# A nanobody against a HicB family antitoxin

The target is a HicB family antitoxin from a type II toxin-antitoxin system of Bacteroidota. Its site combines β-strands, nearby loops and a helical surface where acidic and hydrophobic side chains mingle.

Target sequence: MKKTITVTIERNEDAFFAYTAQIDGCTAGGFTFDEVKTNIEEMIGLCIDEDMSLAKEYSRGYRLNFEVDLGSVFKLLPEVNISSLAKLAGMNPGLLRQYASGAKRASEEQAGKINMAISTLANKLNSLRLTGW

Starting nanobody: EVQLVESGGGLVQPGGSLRLSCAASGFTFSGFNMSWVRQAPGKGLEWVAVIEFFRGRTDYVDSVKGRFTISRDNAKKSLYLQMNSLRAEDTAVYYCARSGYSRRGRRLRGPVRGQGTLVTVSS

Co-folded model of the target and the binder:
Amino acid sequence: MKKTITVTIERNEDAFFAYTAQIDGCTAGGFTFDEVKTNIEEMIGLCIDEDMSLAKEYSRGYRLNFEVDLGSVFKLLPEVNISSLAKLAGMNPGLLRQYASGAKRASEEQAGKINMAISTLANKLNSLRLTGW
Amino acid sequence: EVQLVESGGGLVQPGGSLRLSCAASGFTFSGFNMSWVRQAPGKGLEWVAVIEFFRGRTDYVDSVKGRFTISRDNAKKSLYLQMNSLRAEDTAVYYCARSGYSRRGRRLRGPVRGQGTLVTVSS
């Protein structure tokens, strides 16, 4: 039976960061979501190969479960109304507030919905003008 | 192929200085914490310093704090260790490594590979 390693992904203004619940010190970064996933997958392999206890624990293989700490994202967006963004994303506002506070981690799918909603808002902001026609 | 090539070691008197370099290739250098690990003659591996990726937060083993400075250049895929006020007990082969690091536990993870570079501190 394969064991699950839970990876949490967060970001700051510049980069993404990843770490695991099961392997203390197993961390990596990247400048894109796909890059940080690739890098943490590689680092997990290196950590397991180096530690005989981990190698035995995961000898039958493992699965990765990726979660996103959207609290880290919403810290960068204090201007955004959570309820309004949830409507744009097609998501329950209470659930989005839990993600935004860090009370709950989002799946990749849920993070993708939020990313699309943020992109839609960005396009809207770019198209609106107060002056200059 | 992942490669880490250390250089800059040599013979130096106590109180002297050396700067170690590490050239990296074969992986996304900027996406990993990087560390220096040393092995004194007849001893095991000892963590020396770590620099976290991207924003460059650093940590050191207590015996080298204030004397050693780790740095990185992501554009050149290079890691450095400036060693000042060297002591006889700093004599070791120094390796650079990709590392997982836990600041709370002060734990390094990941393999140490490469030839290393010898630092000898002797009168």

All structures and changes in binding are computed, and none has been checked by experiment. Residues are numbered sequentially along each chain, not by an antibody scheme. Each mutant is made by editing the best nanobody so far, the incumbent, and is compared with it.

## CDR3 and the helical surface

Predicted affinity for the target after Arg109Ser is greatly reduced. The arginine lies against target Ile23 and Cys47, hydrogen-bonds to the backbone of Asp24 and forms a salt bridge with Asp51. Serine lacks both the reach and the charge, which may be why the mutant cannot be placed reliably on the target. Arg109 stays.

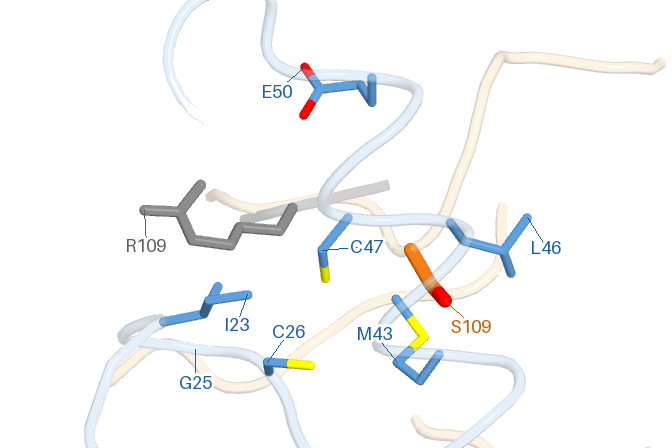
Arg109Ser overlaid on the earlier pose, with the old side chain gray, the new one orange, and target residues including Ile23 and Cys47 blue. In every panel, a dashed line is a polar contact in that particular model; only those that persist from model to model count as bonds in the text.

The computed affinity conferred by Pro111Leu exceeds that of the incumbent. Proline's contact with target Leu46 gives way to a hydrogen bond from the leucine backbone to Glu50, plausibly because leucine has the amide hydrogen that proline lacks. Elsewhere, binder Thr28 gains contacts with target Phe31 and Glu35, while binder Arg109 leaves target Ile23. The edit is carried forward.

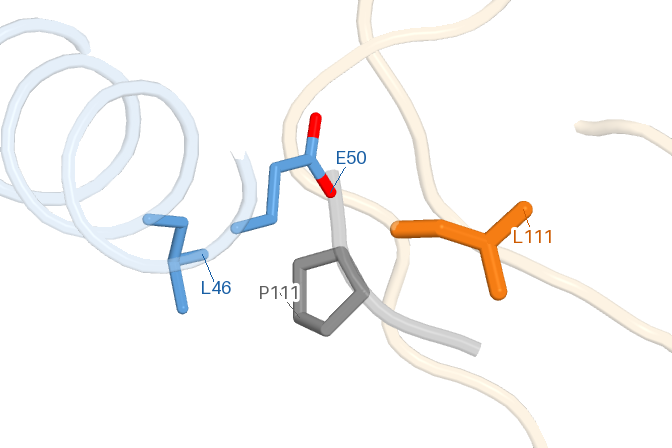
Pro111Leu beside target Leu46 and Glu50.

## CDR1 and the strand edge

The Gly31Tyr mutant is expected to bind less tightly than the incumbent. Tyrosine keeps glycine's backbone hydrogen bond with target Gly29, lies against Gly29, Gly30 and Phe31, and both touches and hydrogen-bonds to Glu35. However, binder Thr28 loses target Glu35, and binder Ser30 loses target Phe31. The ring seems to win its contacts at its neighbours' expense, and glycine is retained.

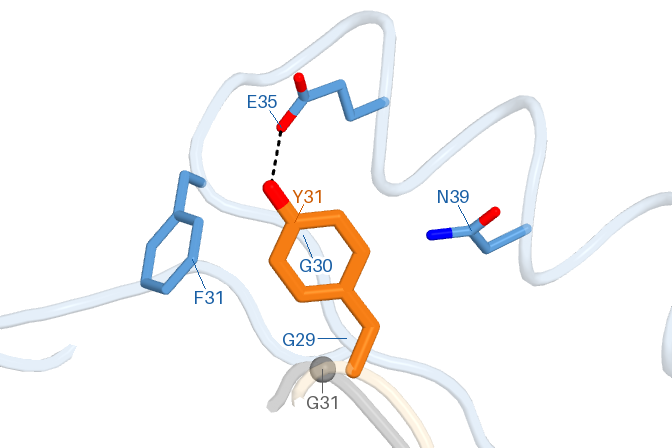
Gly31Tyr among target Gly29, Gly30, Phe31 and Glu35.

## CDR3 across the site, and CDR2

Gly100Arg makes predicted binding far weaker. Glycine only grazes target Gly25, Thr27 and Met43, and with arginine no dependable complex emerges. There is probably too little room here for a long, charged side chain. The edit is dropped.

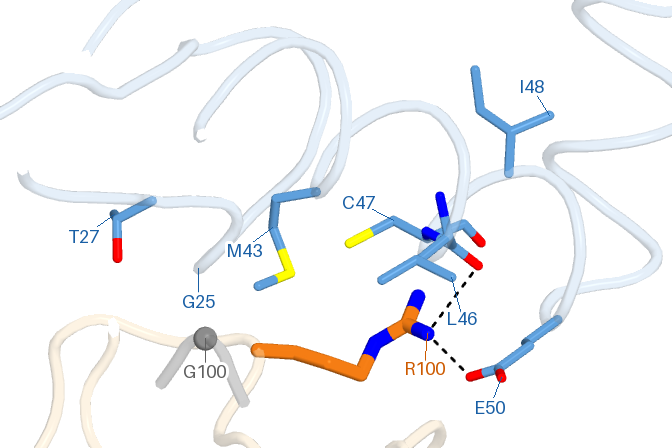
Gly100Arg near target Gly25, Thr27 and Met43.

Ser102Arg leaves the binder's modelled hold on the target looser than the incumbent's. Serine touches and hydrogen-bonds to target Asp24; arginine keeps the contact and forms a salt bridge instead. Binder Phe53 also shifts from target Ala28 to Ala15. The contacts do not clearly explain the loss, though immobilizing a flexible side chain has a cost. Serine stays.

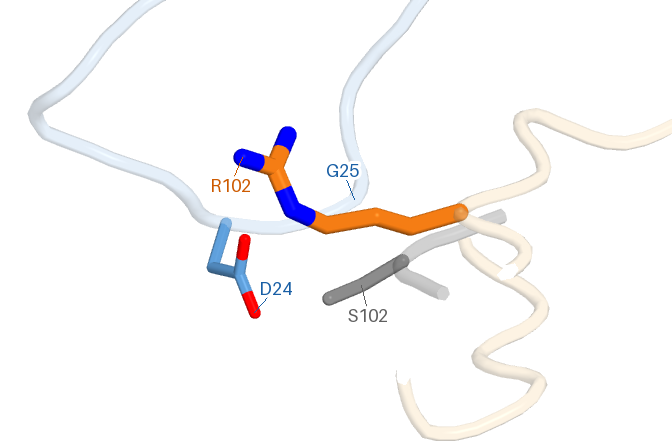
Ser102Arg beside target Asp24 and Gly25.

After Ser102Ile and Gly110Pro together, predicted affinity is sharply reduced. In the incumbent, serine hydrogen-bonds to target Asp24 and the glycine backbone to target Glu50, whereas the mutant has no convincing placement. Isoleucine lacks a hydroxyl and proline an amide hydrogen, so either edit could be responsible. Neither is kept.

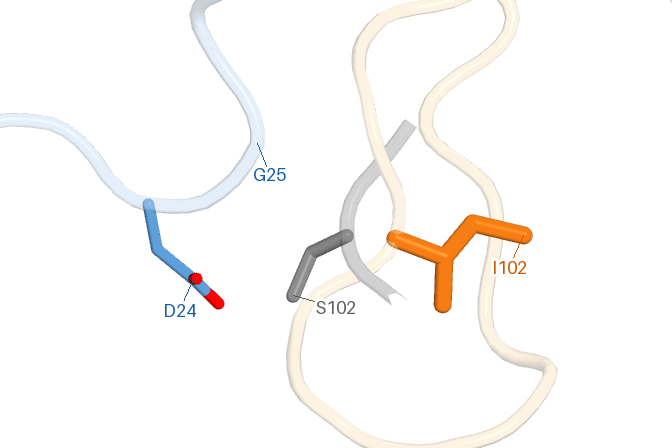
Ser102Ile beside target Asp24 and Gly25.

The computed affinity conferred by Gly100Tyr trails that of the incumbent by a wide margin. Glycine's light touch on target Gly25, Thr27 and Met43 gives way to an uncertain binding mode. Since a neutral ring fails as arginine does, bulk is a likelier cause than charge. The incumbent stands.

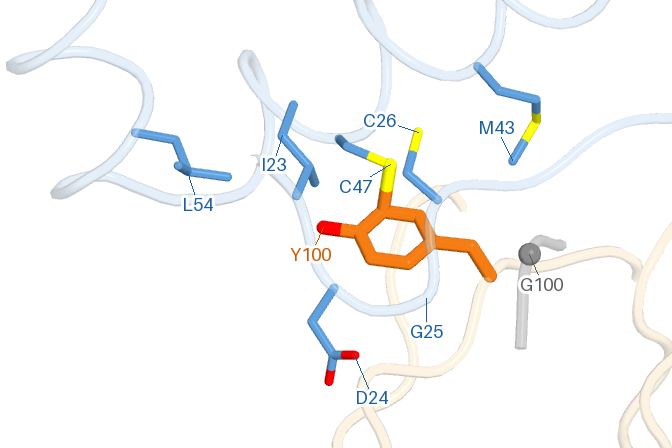
Gly100Tyr near target Ile23, Gly25, Met43 and Cys47.

The mutant carrying Phe54Lys and Arg109Asn is expected to bind far less tightly than the incumbent. It gives up a ring resting on target Asn12 and Phe17, along with the arginine that engages target Asp24, Gly25, Cys47 and Asp51, and its position is unresolved. The result echoes Arg109Ser, but the two edits cannot be separated. Both are discarded.

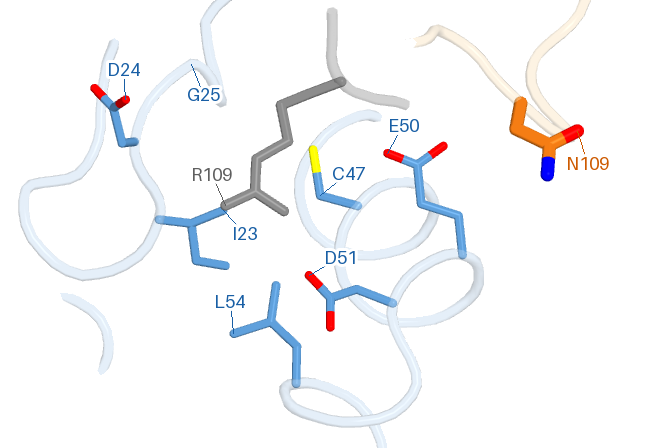
Arg109Asn overlaid on the earlier pose, near target Asp24, Cys47 and Asp51.

Arg98Asp with Gly110Met makes predicted binding much weaker. The first edit replaces the salt-bridge partner of target Glu42 with a like charge, and the second adds bulk where the binder's backbone bonds to target Glu50. No trustworthy structure results, and either edit might be the cause. Neither is retained.

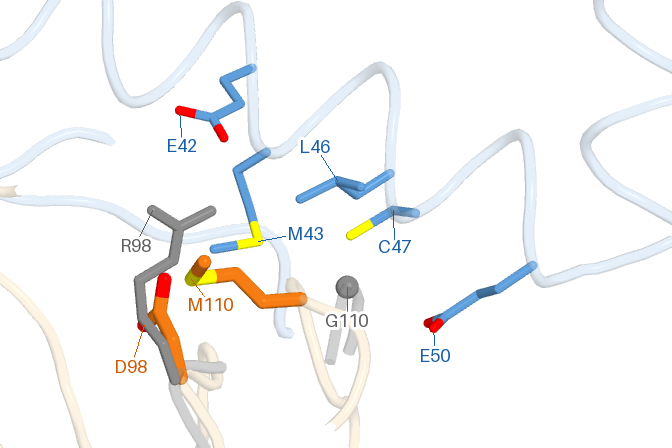
Arg98Asp and Gly110Met overlaid on the earlier pose, near target Glu42, Leu46 and Glu50.

Gly100Gln leaves the modelled hold looser than the incumbent's. Where glycine makes only glancing contact, glutamine presses against target Gly25, Cys26, Thr27 and Met43 and hydrogen-bonds to Thr27. Yet binder Tyr101 loses its backbone bond with target Gly25, and binder Ser102 and Thr28 lose packing against target Asp24 and Phe31, respectively. Even a side chain that finds room appears to displace the loop, so glycine stays.

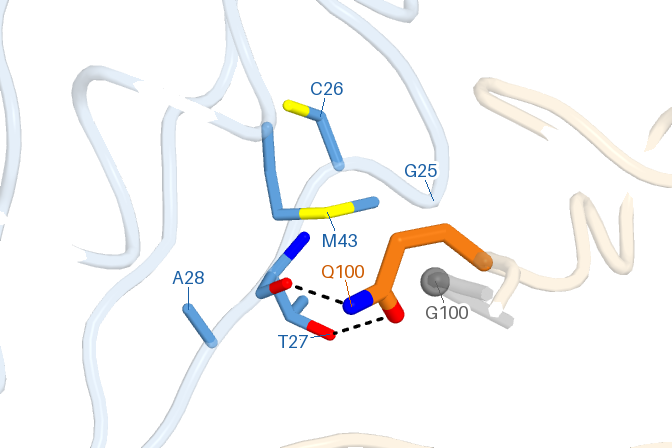
Gly100Gln among target Gly25, Cys26, Thr27 and Met43.

## The strand side and the helical side

Predicted affinity after Ser30Phe is improved. Serine touches target Phe31, while phenylalanine reaches both Phe31 and Ala15, probably burying more nonpolar surface. Binder Arg104 and Arg107 also gain salt bridges with target Asp24 and Asp51, respectively, although binder Thr28 leaves target Phe31 and binder Arg109 leaves target Cys47. The benefit may therefore not be wholly local. This mutant becomes the incumbent.

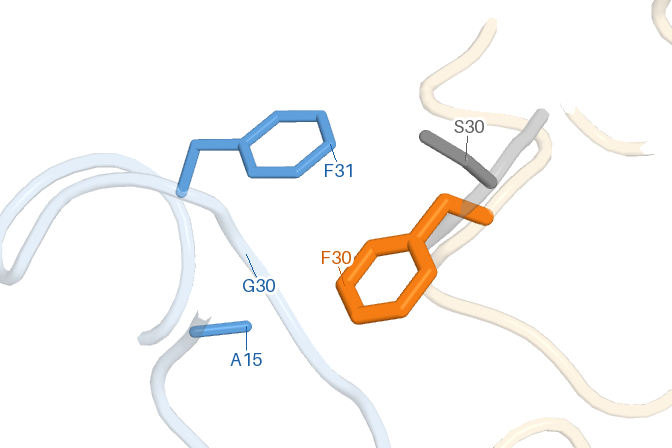
Ser30Phe beside target Ala15, Gly30 and Phe31.

The computed affinity conferred by Gly110Lys falls far short of the incumbent's. Glycine bonds through its backbone to target Glu50, whereas the mutant cannot be positioned with confidence. A positive charge might seem suited to this acidic neighbourhood, but space or backbone geometry apparently matters more. The edit is dropped.

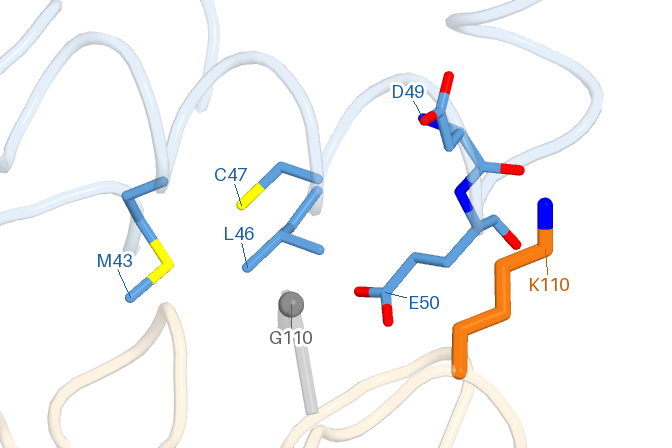
Gly110Lys overlaid on the earlier pose, near target Leu46, Asp49 and Glu50.

The mutant carrying Phe54Trp and Arg55Trp is expected to bind more tightly than the incumbent. Beforehand, the phenylalanine rests on target Phe17 and the arginine has no lasting contact. Binder Trp54 now spreads across target Arg11, Asn12, Ala15, Phe16 and Phe17 and hydrogen-bonds to Glu10, while binder Trp55 joins it on Phe17. Binder Thr28 adds a hydrogen bond to target Asn39.

Tryptophan's broad ring and hydrogen-bond donor seem well matched to this partly aromatic, partly polar patch. Neither edit can be credited alone, and both are carried forward.

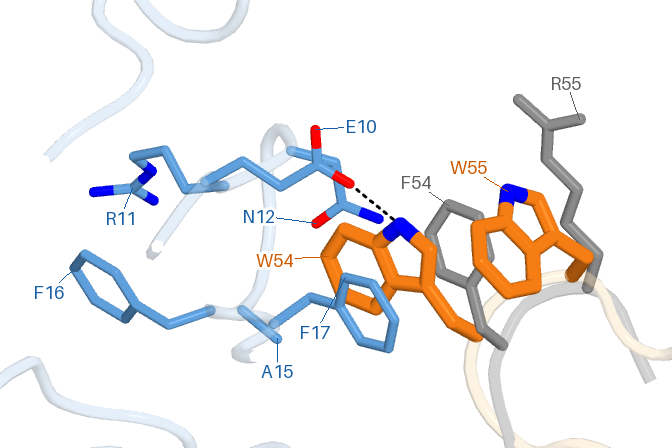
Phe54Trp and Arg55Trp beside target Glu10, Asn12, Ala15 and Phe17.

Asn33Asp makes predicted binding little different. Both side chains merely brush target Thr27, so the added charge presumably has little to act on. The incumbent keeps asparagine.

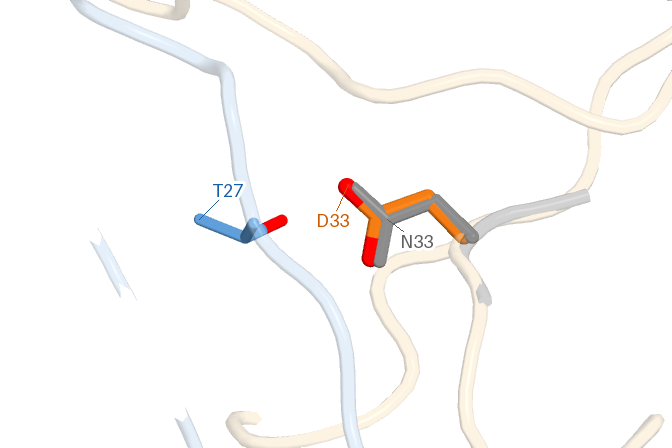
Asn33Asp beside target Thr27.

Gly110Ser leaves the modelled hold looser than the incumbent's. Serine preserves glycine's backbone bond to target Glu50, touches Leu46 and hydrogen-bonds to the backbone of Cys47. Binder Phe53 and Arg109 gain packing too. Against this, binder Leu111 and Trp54 lose their hydrogen bonds to target Glu50 and Glu10, respectively, and binder Ser102 loses packing against target Asp24. Even a small side chain may shift how the nanobody sits, and glycine is retained.

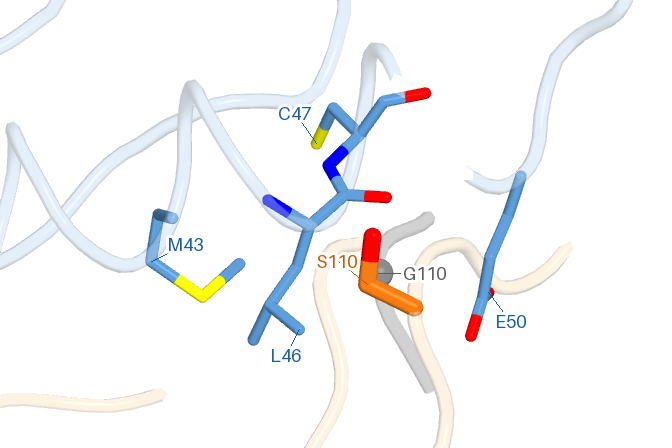
Gly110Ser beside target Leu46, Cys47 and Glu50.

## The whole interface

The best design carries Ser30Phe, Phe54Trp, Arg55Trp and Pro111Leu. It is predicted to bind far better than the starting nanobody, and its interface is modelled with confidence.

Final sequence: EVQLVESGGGLVQPGGSLRLSCAASGFTFFGFNMSWVRQAPGKGLEWVAVIEFWWGRTDYVDSVKGRFTISRDNAKKSLYLQMNSLRAEDTAVYYCARSGYSRRGRRLRGLVRGQGTLVTVSS

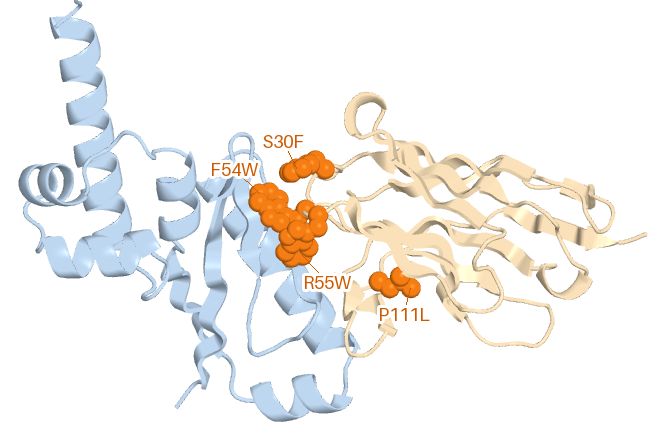
The final complex, with the target pale blue, the binder pale orange and the side chains that differ from the start as orange spheres.

On the strand side, the predictions favor large aromatic side chains: phenylalanine at binder position 30, against target Ala15 and Phe31, and the tryptophan pair at 54 and 55, around target Phe17. Binder Thr28, Phe32 and Phe53 support this region, though none is varied. Facing the target's acids, they favor a small hydrogen-bonding serine at 102 for target Asp24, arginine at 109 for target Asp51 and, less certainly, arginine at 98 for target Glu42. Binder Arg104 and Arg107 supply further salt bridges.

The rest depends largely on backbone hydrogen bonds, from binder positions 31 and 101 to target Gly29 and Gly25, and from 110 and 111 to target Glu50. Here the predictions favor leucine over proline at 111 and glycine at 31, 100 and 110. They argue against shortening Arg109 to a neutral residue and against filling those glycine positions, where new side-chain contacts can cost the interactions of neighbouring residues.